A tryptophan near the end of the chain is the most distinctive residue of the target site, which also takes in a short helix, a strand and neighbouring loops. The target is an ASCH domain-containing protein from Bombilactobacillus bombi, possibly a single domain of it, and the binder is a 70-residue minibinder. All structures and binding effects here are model predictions, and experiments might show otherwise.

Target sequence: MAISLPATIKQVWHPDLPTLLLSLHADIAPSILSGNKIIEYRRRFFKDKFQAFVYLTGKNGGLELFIQCAQPLVGSVQALTALGVVDNQEIVQKYFATKNVGYAIPILEVYQFPRIALTQLRNQFGKFTVPRSYLFLDKYDKLKIRNFLLQQPCNAKQINHWTVN

Starting binder sequence: MSKKERIDIASSRLYPLGAEYRSLKARLDALEAGGGSPAERRAQRRQVRKIKREIYKARAVLARELRRPQ

Backbone model:
Amino acid sequence: MAISLPATIKQVWHPDLPTLLLSLHADIAPSILSGNKIIEYRRRFFKDKFQAFVYLTGKNGGLELFIQCAQPLVGSVQALTALGVVDNQEIVQKYFATKNVGYAIPILEVYQFPRIALTQLRNQFGKFTVPRSYLFLDKYDKLKIRNFLLQQPCNAKQINHWTVN
Amino acid sequence: MSKKERIDIASSRLYPLGAEYRSLKARLDALEAGGGSPAERRAQRRQVRKIKREIYKARAVLARELRRPQ
């Protein structure tokens, strides 16, 4: 029995949800794909449910992941640190530093496609901006990029269990 | 009970589970590095899985409390 994968990212894309381009450091991609990392922390973020293409920053970076996320959880640093007790709590606390409130982004589904390097993106689309945190791909000037990414084949998936034992 | 109180209770449940997980995981890492028997490694892996499941349950409760309207 084979694990069923979508043929393309479009099959798991929800047209009624905002589609973001999100930056994450490449070092965390294996943990996201394995389901070991199911929460992404931000000091500020988009406040509603969303889906995102993920640009992996760092050495040999590029676009490689598509994720479905729940609405970010907003809370005290103490509560958000508690969400991540399996992760390195010192890193989470240092990330928030002196902030009183933060965002925890539940990662519900992860889909991998063949990595698309920055040079390829710039060759194909002329301009391509790696966001500091995130940007919207649903804007008119981004639709060609979004539609190209929707056609990418899916190589792997990870479905996280946020409400299951 | 207020939303803040519910969140504080749910958070306070997770910290001891996290501490237990780190202890069990450190022992598992030591058994795997130090050549613990296959039976010892399997038993310790079961303990780590069990505590992770408890953490996932408690995490789900905290997430629900964080989403509740006040």

The binder's first helix lies against target Q78, A82, V85, V86 and Q89, while its second reaches target Q71, L73, L83 and W162. Each design is compared with the parent sequence, meaning the best one so far. Substitutions are always in the binder.

## Design 1

The variant assessed here has D to V at position 8, Y to A at 15, G to I at 18 and R to Q at 59, and its predicted binding is far weaker than the parent's. No reliable complex emerges. In the parent, binder Y15 packs against target Q78 and A82 and hydrogen bonds to their backbone, while binder R59 lies against target I38, L83 and W162. Shortening both may remove support from each helix, although the four changes cannot be separated.

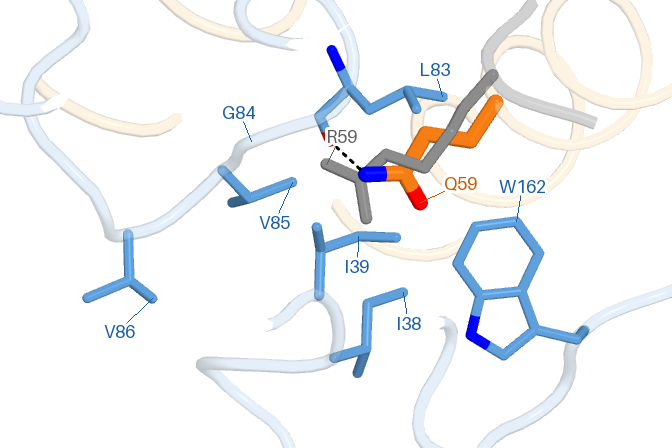
R to Q at position 59 near target I38, L83 and W162, with the old side chain gray, the new one orange and target residues blue. Throughout, dashed lines are the polar contacts of just the one model drawn; the discussion ignores those that don't recur across predictions.

## Design 2

With L to I at position 14, Y to F at 15 and L to F at 66, the binder is predicted to bind less tightly. Binder I14 retains target A82 and V85, and F66 adds target V74, A79 and L80 to the leucine's contacts. However, binder F15 has no hydroxyl for hydrogen bonding, and R22 loses its bonds to target V85 and Q89. Wider packing does not guarantee a better interface.

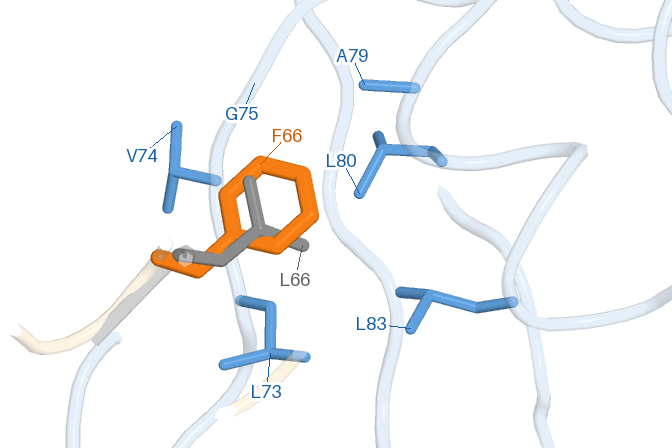
L to F at position 66 near target L73, V74, A79, L80 and L83.

## Design 3

The modelled interface with Y to N at position 15 and R to F at 22 is likely worse than the parent's. Binder N15 only grazes target A82 and Q89. Binder F22 packs against target V86 but cannot make the arginine's hydrogen bonds, so the first helix probably suffers at both positions.

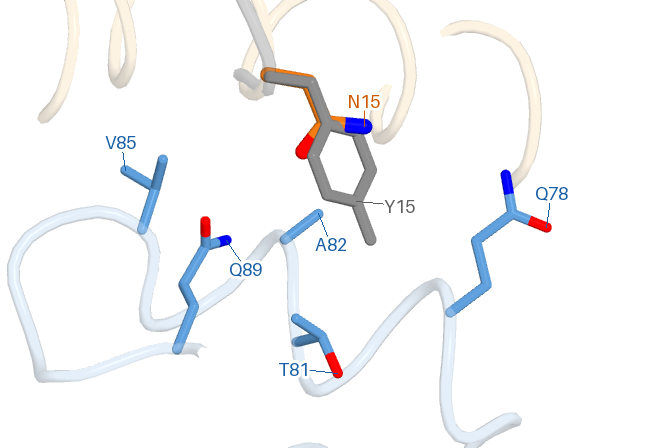
Y to N at position 15 near target Q78, A82 and Q89.

## Design 4

Given L to Y at position 14, Y to M at 21 and K to N at 57, the binder is expected to bind far worse. The model cannot place it with confidence. In the parent, binder L14 sits against target A82 and V85, Y21 covers target V86, and K57 has no lasting contact. Crowding at 14 and loss of the ring at 21 are both plausible causes.

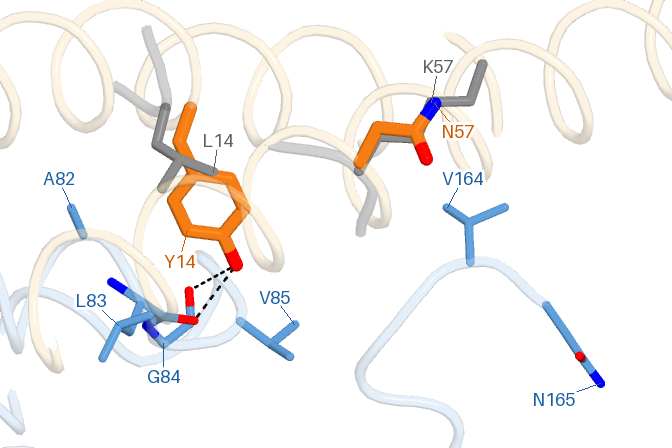
L to Y at position 14 and K to N at 57, with target A82, V85, V164 and N165.

## Design 5

When L to W at position 14 and Y to I at 15 are introduced, predicted binding is greatly weakened. Again there is no dependable pose. A second large ring at 14 suggests limited room beside target A82 and V85, but each attempt also removes a tyrosine from the interface.

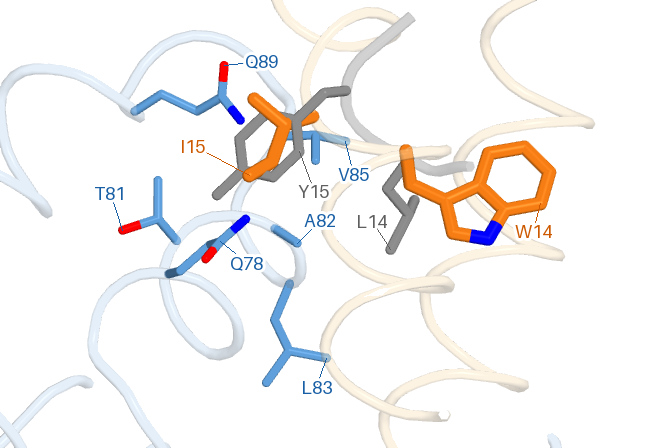
L to W at position 14 and Y to I at 15 near target Q78, A82 and V85.

## Design 6

Predicted binding deteriorates after R to Q at position 59 and L to A at 62. Binder Q59 gains a hydrogen bond to the backbone of target L83 but leaves target I38 and W162. Binder A62 scarcely reaches target L83, whereas leucine packed against both A82 and L83. The new bond apparently cannot repay the lost nonpolar contact.

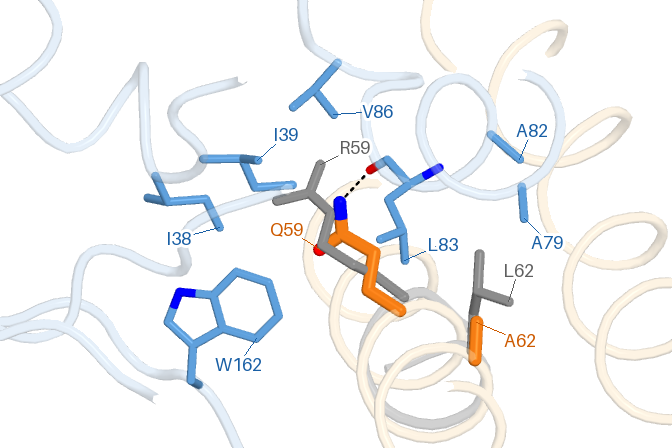
R to Q at position 59 and L to A at 62 near target A82, L83 and W162.

## Design 7

The next variant has Y to L at position 15 and R to G at 22, and its computed binding is far weaker than the parent's. Binder L15 keeps only target A82, and G22 makes no stable contact. The hydrogen bonds of both positions disappear, and glycine may also destabilize the helix.

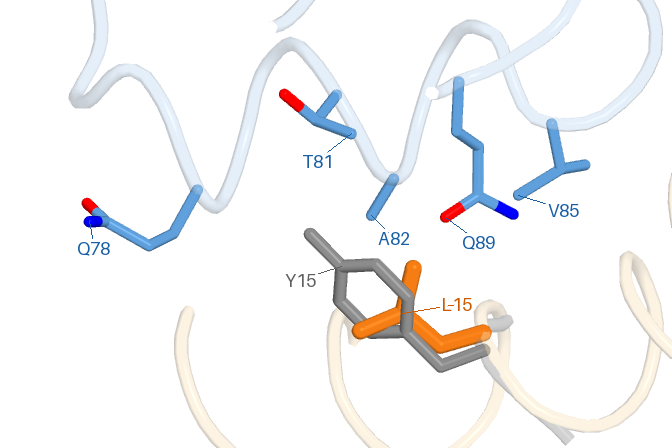
Y to L at position 15 near target Q78, T81 and A82.

## Design 8

With Y to F at position 15 and Y to W at 56, the binder is predicted to bind more tightly. Binder F15 gives up the tyrosine's hydrogen bonds but spreads over target Q78, T81, A82 and V85, suggesting that the ring matters more than the hydroxyl. The larger binder W56 reaches target H161, where tyrosine had no steady partner. Since F15 also appears in design 2, it does not ensure a gain. Both substitutions enter the parent sequence.

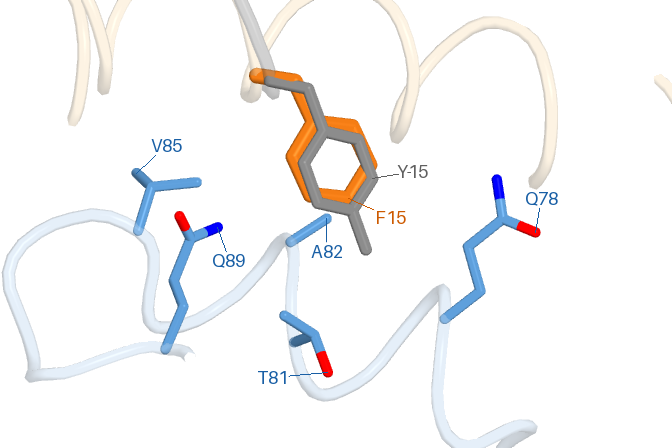
Y to F at position 15 near target Q78, T81, A82 and V85.

## Design 9

The modelled interface with R to I at position 22 and L to I at 62 is likely far worse than the parent's. No convincing pose is found. An isoleucine side chain cannot hydrogen bond to the backbone of target V85, and at 62 its branching near the main chain may suit target A82 and L83 less well than leucine does.

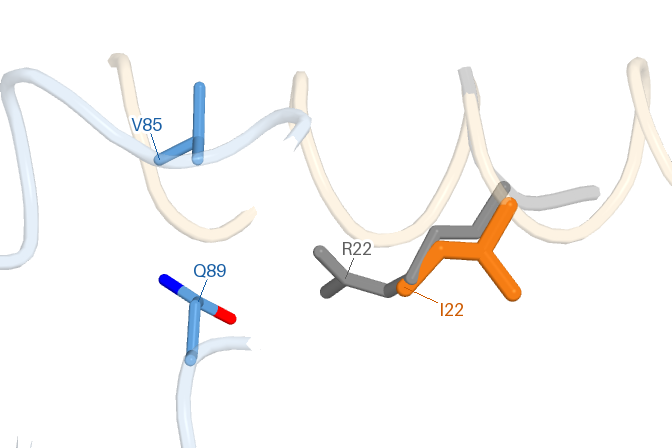
R to I at position 22, overlaid on the parent's pose, near target V85 and Q89.

## Design 10

Given F to V at position 15, I to M at 55 and R to G at 67, the binder is expected to bind worse. Binder M55 preserves contact with target V85 and V86, but V15 retains only target A82. Binder G67 loses the arginine's packing and backbone hydrogen bond at target Q71 and just brushes L73. The two truncations are the likelier causes.

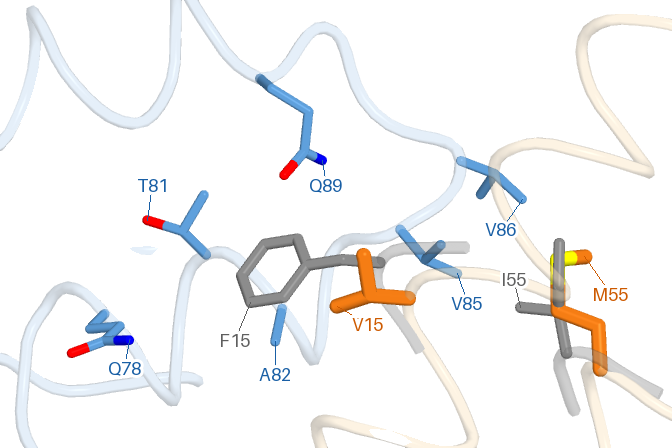
F to V at position 15 and I to M at 55 near target A82, V85 and V86.

## Design 11

When L to V at position 14, R to I at 59, L to I at 66 and R to Y at 67 are introduced, predicted binding is weakened. Binder V14, I59 and Y67 keep their predecessors' partners, including the hydrogen bond to target Q71. Binder I66, however, loses target L83. Elsewhere, binder R22 loses its bond to target V85, and W56 trades target H161 for I38. Similar side chains may still shift the fit of the whole interface.

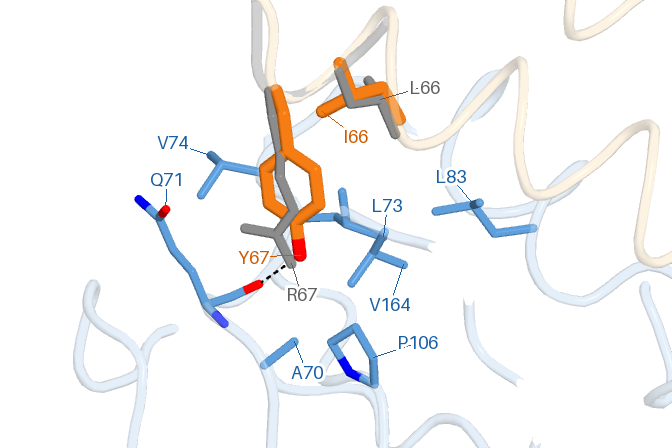
R to Y at position 67 and L to I at 66 near target Q71, L73 and L83.

## Design 12

Predicted binding deteriorates sharply after R to W at position 59 and L to N at 62. The binder has no reliable placement. Both original residues pack against target L83, where a rigid indole may fit poorly and a polar asparagine offers little to a hydrophobic surface.

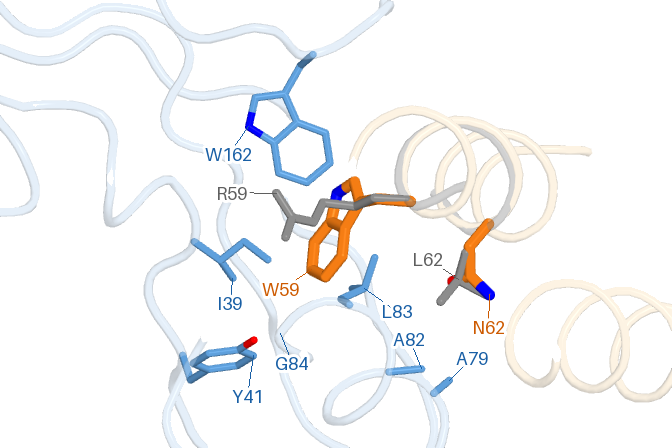
R to W at position 59 and L to N at 62, overlaid on the parent's pose, near target A82, L83 and W162.

## Design 13

This variant has S to T at position 11, L to M at 14 and A to V at 63, and its predicted binding is stronger than the parent's. Binder T11 packs against target Q78 and A79, where serine made only glancing contact. Flexible M14 keeps target A82 and V85, and V63 presents more nonpolar surface to target L73. These modest changes plausibly fill gaps, even though binder F15 loses target T81 and R22 loses its bond to Q89. All three are carried forward.

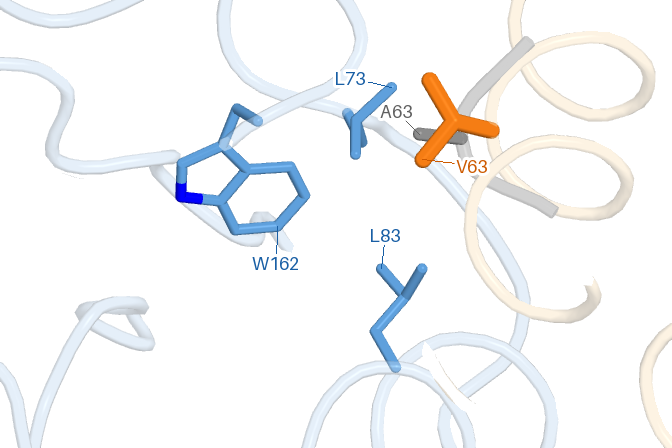
A to V at position 63 near target L73, L83 and W162.

## Design 14

With L to V at position 62 and R to K at 64, the binder is predicted to bind less tightly. Neither residue at 64 has a steady target contact, which points toward position 62. The shorter binder V62 keeps target L83 but loses A82, while binder T11 loses target A79 and L66 loses L83. Leucine's reach seems to support the surrounding packing.

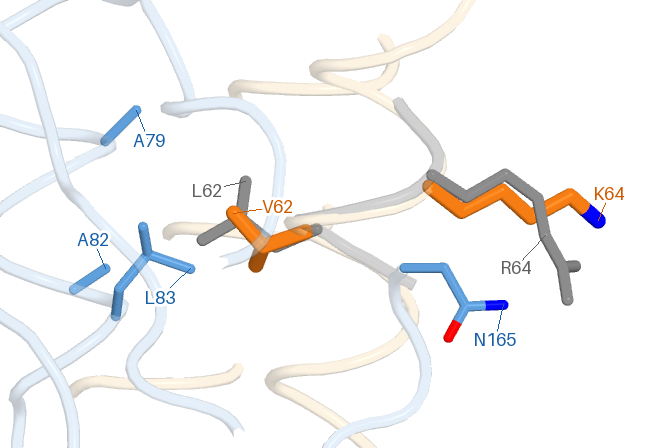
L to V at position 62 and R to K at 64, with target A79, A82, L83 and N165.

## Design 15

The modelled interface with T to N at position 11, F to M at 15, R to Y at 59 and R to F at 67 is likely far worse than the parent's. No trustworthy complex results. The substitutions remove the ring over target A82 and the hydrogen bonding group at Q71, and alter the partners of A79 and W162, so the cause remains unresolved.

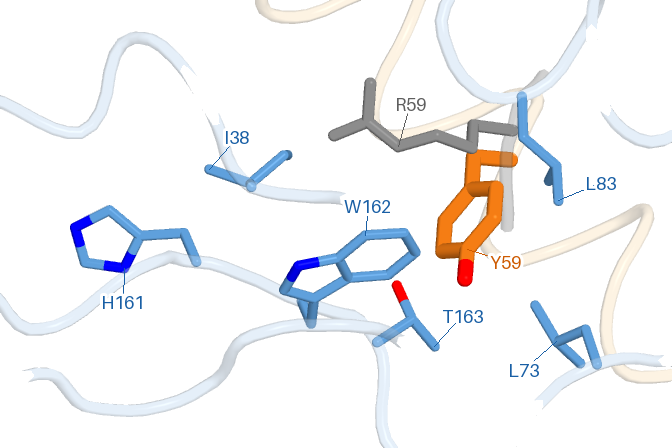
R to Y at position 59, overlaid on the parent's pose, near target L83, H161 and W162.

## Design 16

Given Y to F at position 21, R to E at 22, L to M at 66 and R to I at 67, the binder is expected to bind worse. Binder F21 and M66 preserve the existing packing. Binder E22 and I67, however, cannot donate side-chain hydrogen bonds to the backbone carbonyls of target V85 and Q71, and they only skim the surface. Binder W56 also loses a backbone bond that it makes to target H161 in this parent. These polar losses probably contribute.

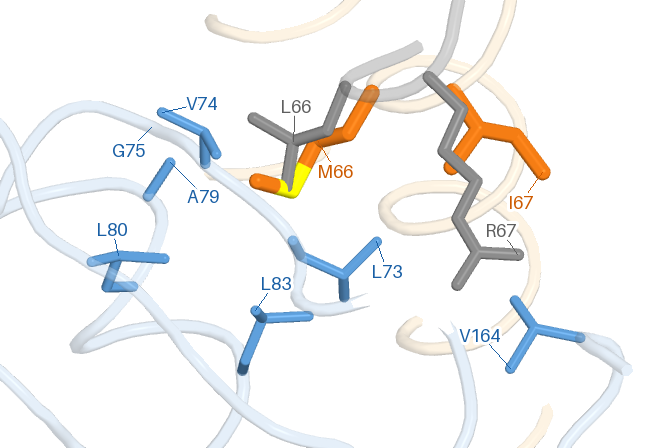
L to M at position 66 and R to I at 67 near target L73, L83 and V164.

## Design 17

When R to A at position 59 and L to R at 62 are introduced, predicted binding is greatly weakened. The model finds no credible pose. Alanine is probably too short to reach target W162, and arginine would bring a charge against nonpolar target A82 and L83.

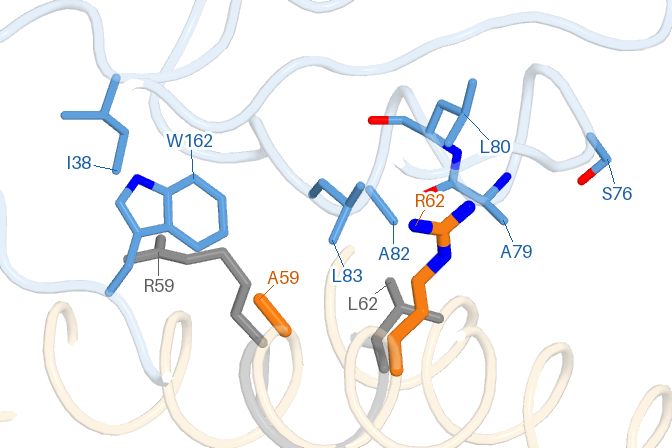
L to R at position 62 and R to A at 59, overlaid on the parent's pose, near target A82, L83 and W162.

## Design 18

Predicted binding improves after I to V at position 7, R to H at 22, S to T at 37 and K to L at 52. Binder H22 keeps the hydrogen bond to the backbone of target V85 and adds packing against V86, combining a donor with a ring. Binder L52 lightly touches target V86, V7 still grazes A79, and T37 has no stable contact. Some contacts of binder W56 and R59 are lost. Histidine is the most evident explanation, though it is not tested alone, and all four substitutions enter the parent sequence.

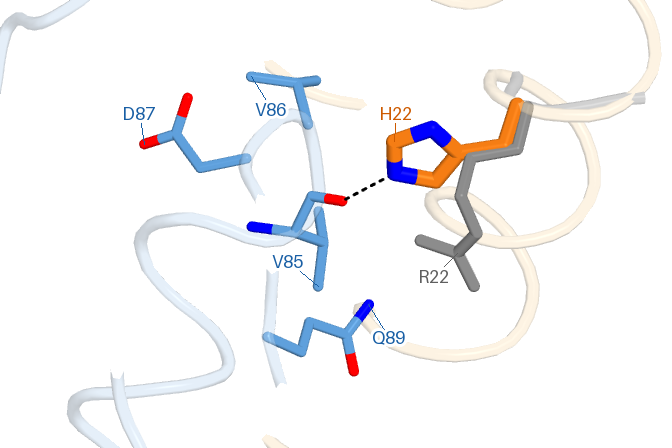
R to H at position 22 near target V85, V86 and Q89.

## Design 19

The variant assessed here has V to A at position 7, Y to F at 21, L to F at 52 and A to S at 60, and its predicted binding is weaker than the parent's. Binder F21 and F52 both pack against target V86, and S60 keeps target T163. Binder A7 loses a marginal contact, T11 loses target A82, and R59 regains target L83 but loses its backbone bond to H161. These mixed changes do not clearly explain the decline.

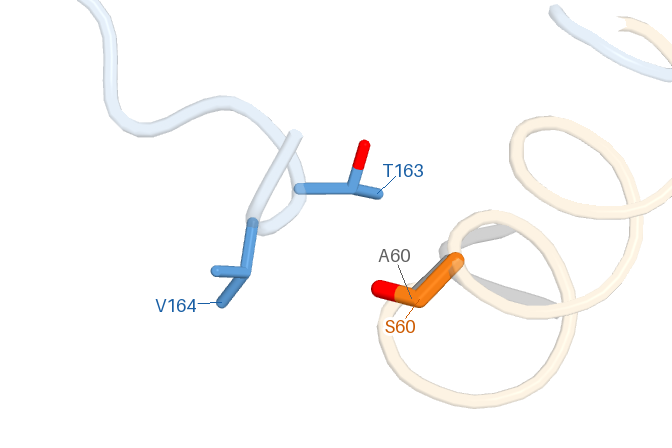
A to S at position 60 near target T163 and V164.

## What the target wants

Design 18 is the best overall. Its interface is modelled with confidence, and its predicted binding is far better than that of the starting binder.

Final binder sequence: MSKKERVDIATSRMFPLGAEYHSLKARLDALEAGGGTPAERRAQRRQVRKILREIWKARAVLVRELRRPQ

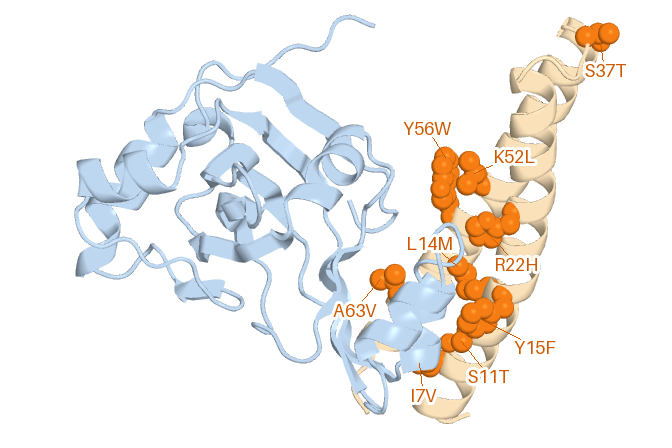
The whole final complex, with the target pale blue, the binder pale orange and side chains that differ from the start as orange spheres.

Because substitutions come in groups, the preferences at individual positions are inferences. On the binder's first helix, the predictions favor threonine at 11 against target Q78 and A79, methionine or leucine at 14, and an aromatic ring at 15 over target A82. Tyrosine at 21 covers target V86, and position 22 suits a donor to the V85 backbone, particularly histidine, which also packs against V86.

On the second helix, they favor isoleucine at 55 beside target V85 and V86, tryptophan at 56 against H161, and arginine at 59 along H161 and W162. Binder L62, V63 and L66 form a hydrophobic patch over target L73, A82 and L83, and R67 hydrogen bonds to target Q71.

The predictions disfavor large rings at binder position 14, nonaromatic residues at 15, and loss of the donor at 22 or 67. Every design that replaces binder R59 or L62 also has weaker computed binding. Overall, the models favor closely fitted nonpolar packing on the target's short helix and strand, flanked by hydrogen bonds to its loop backbone.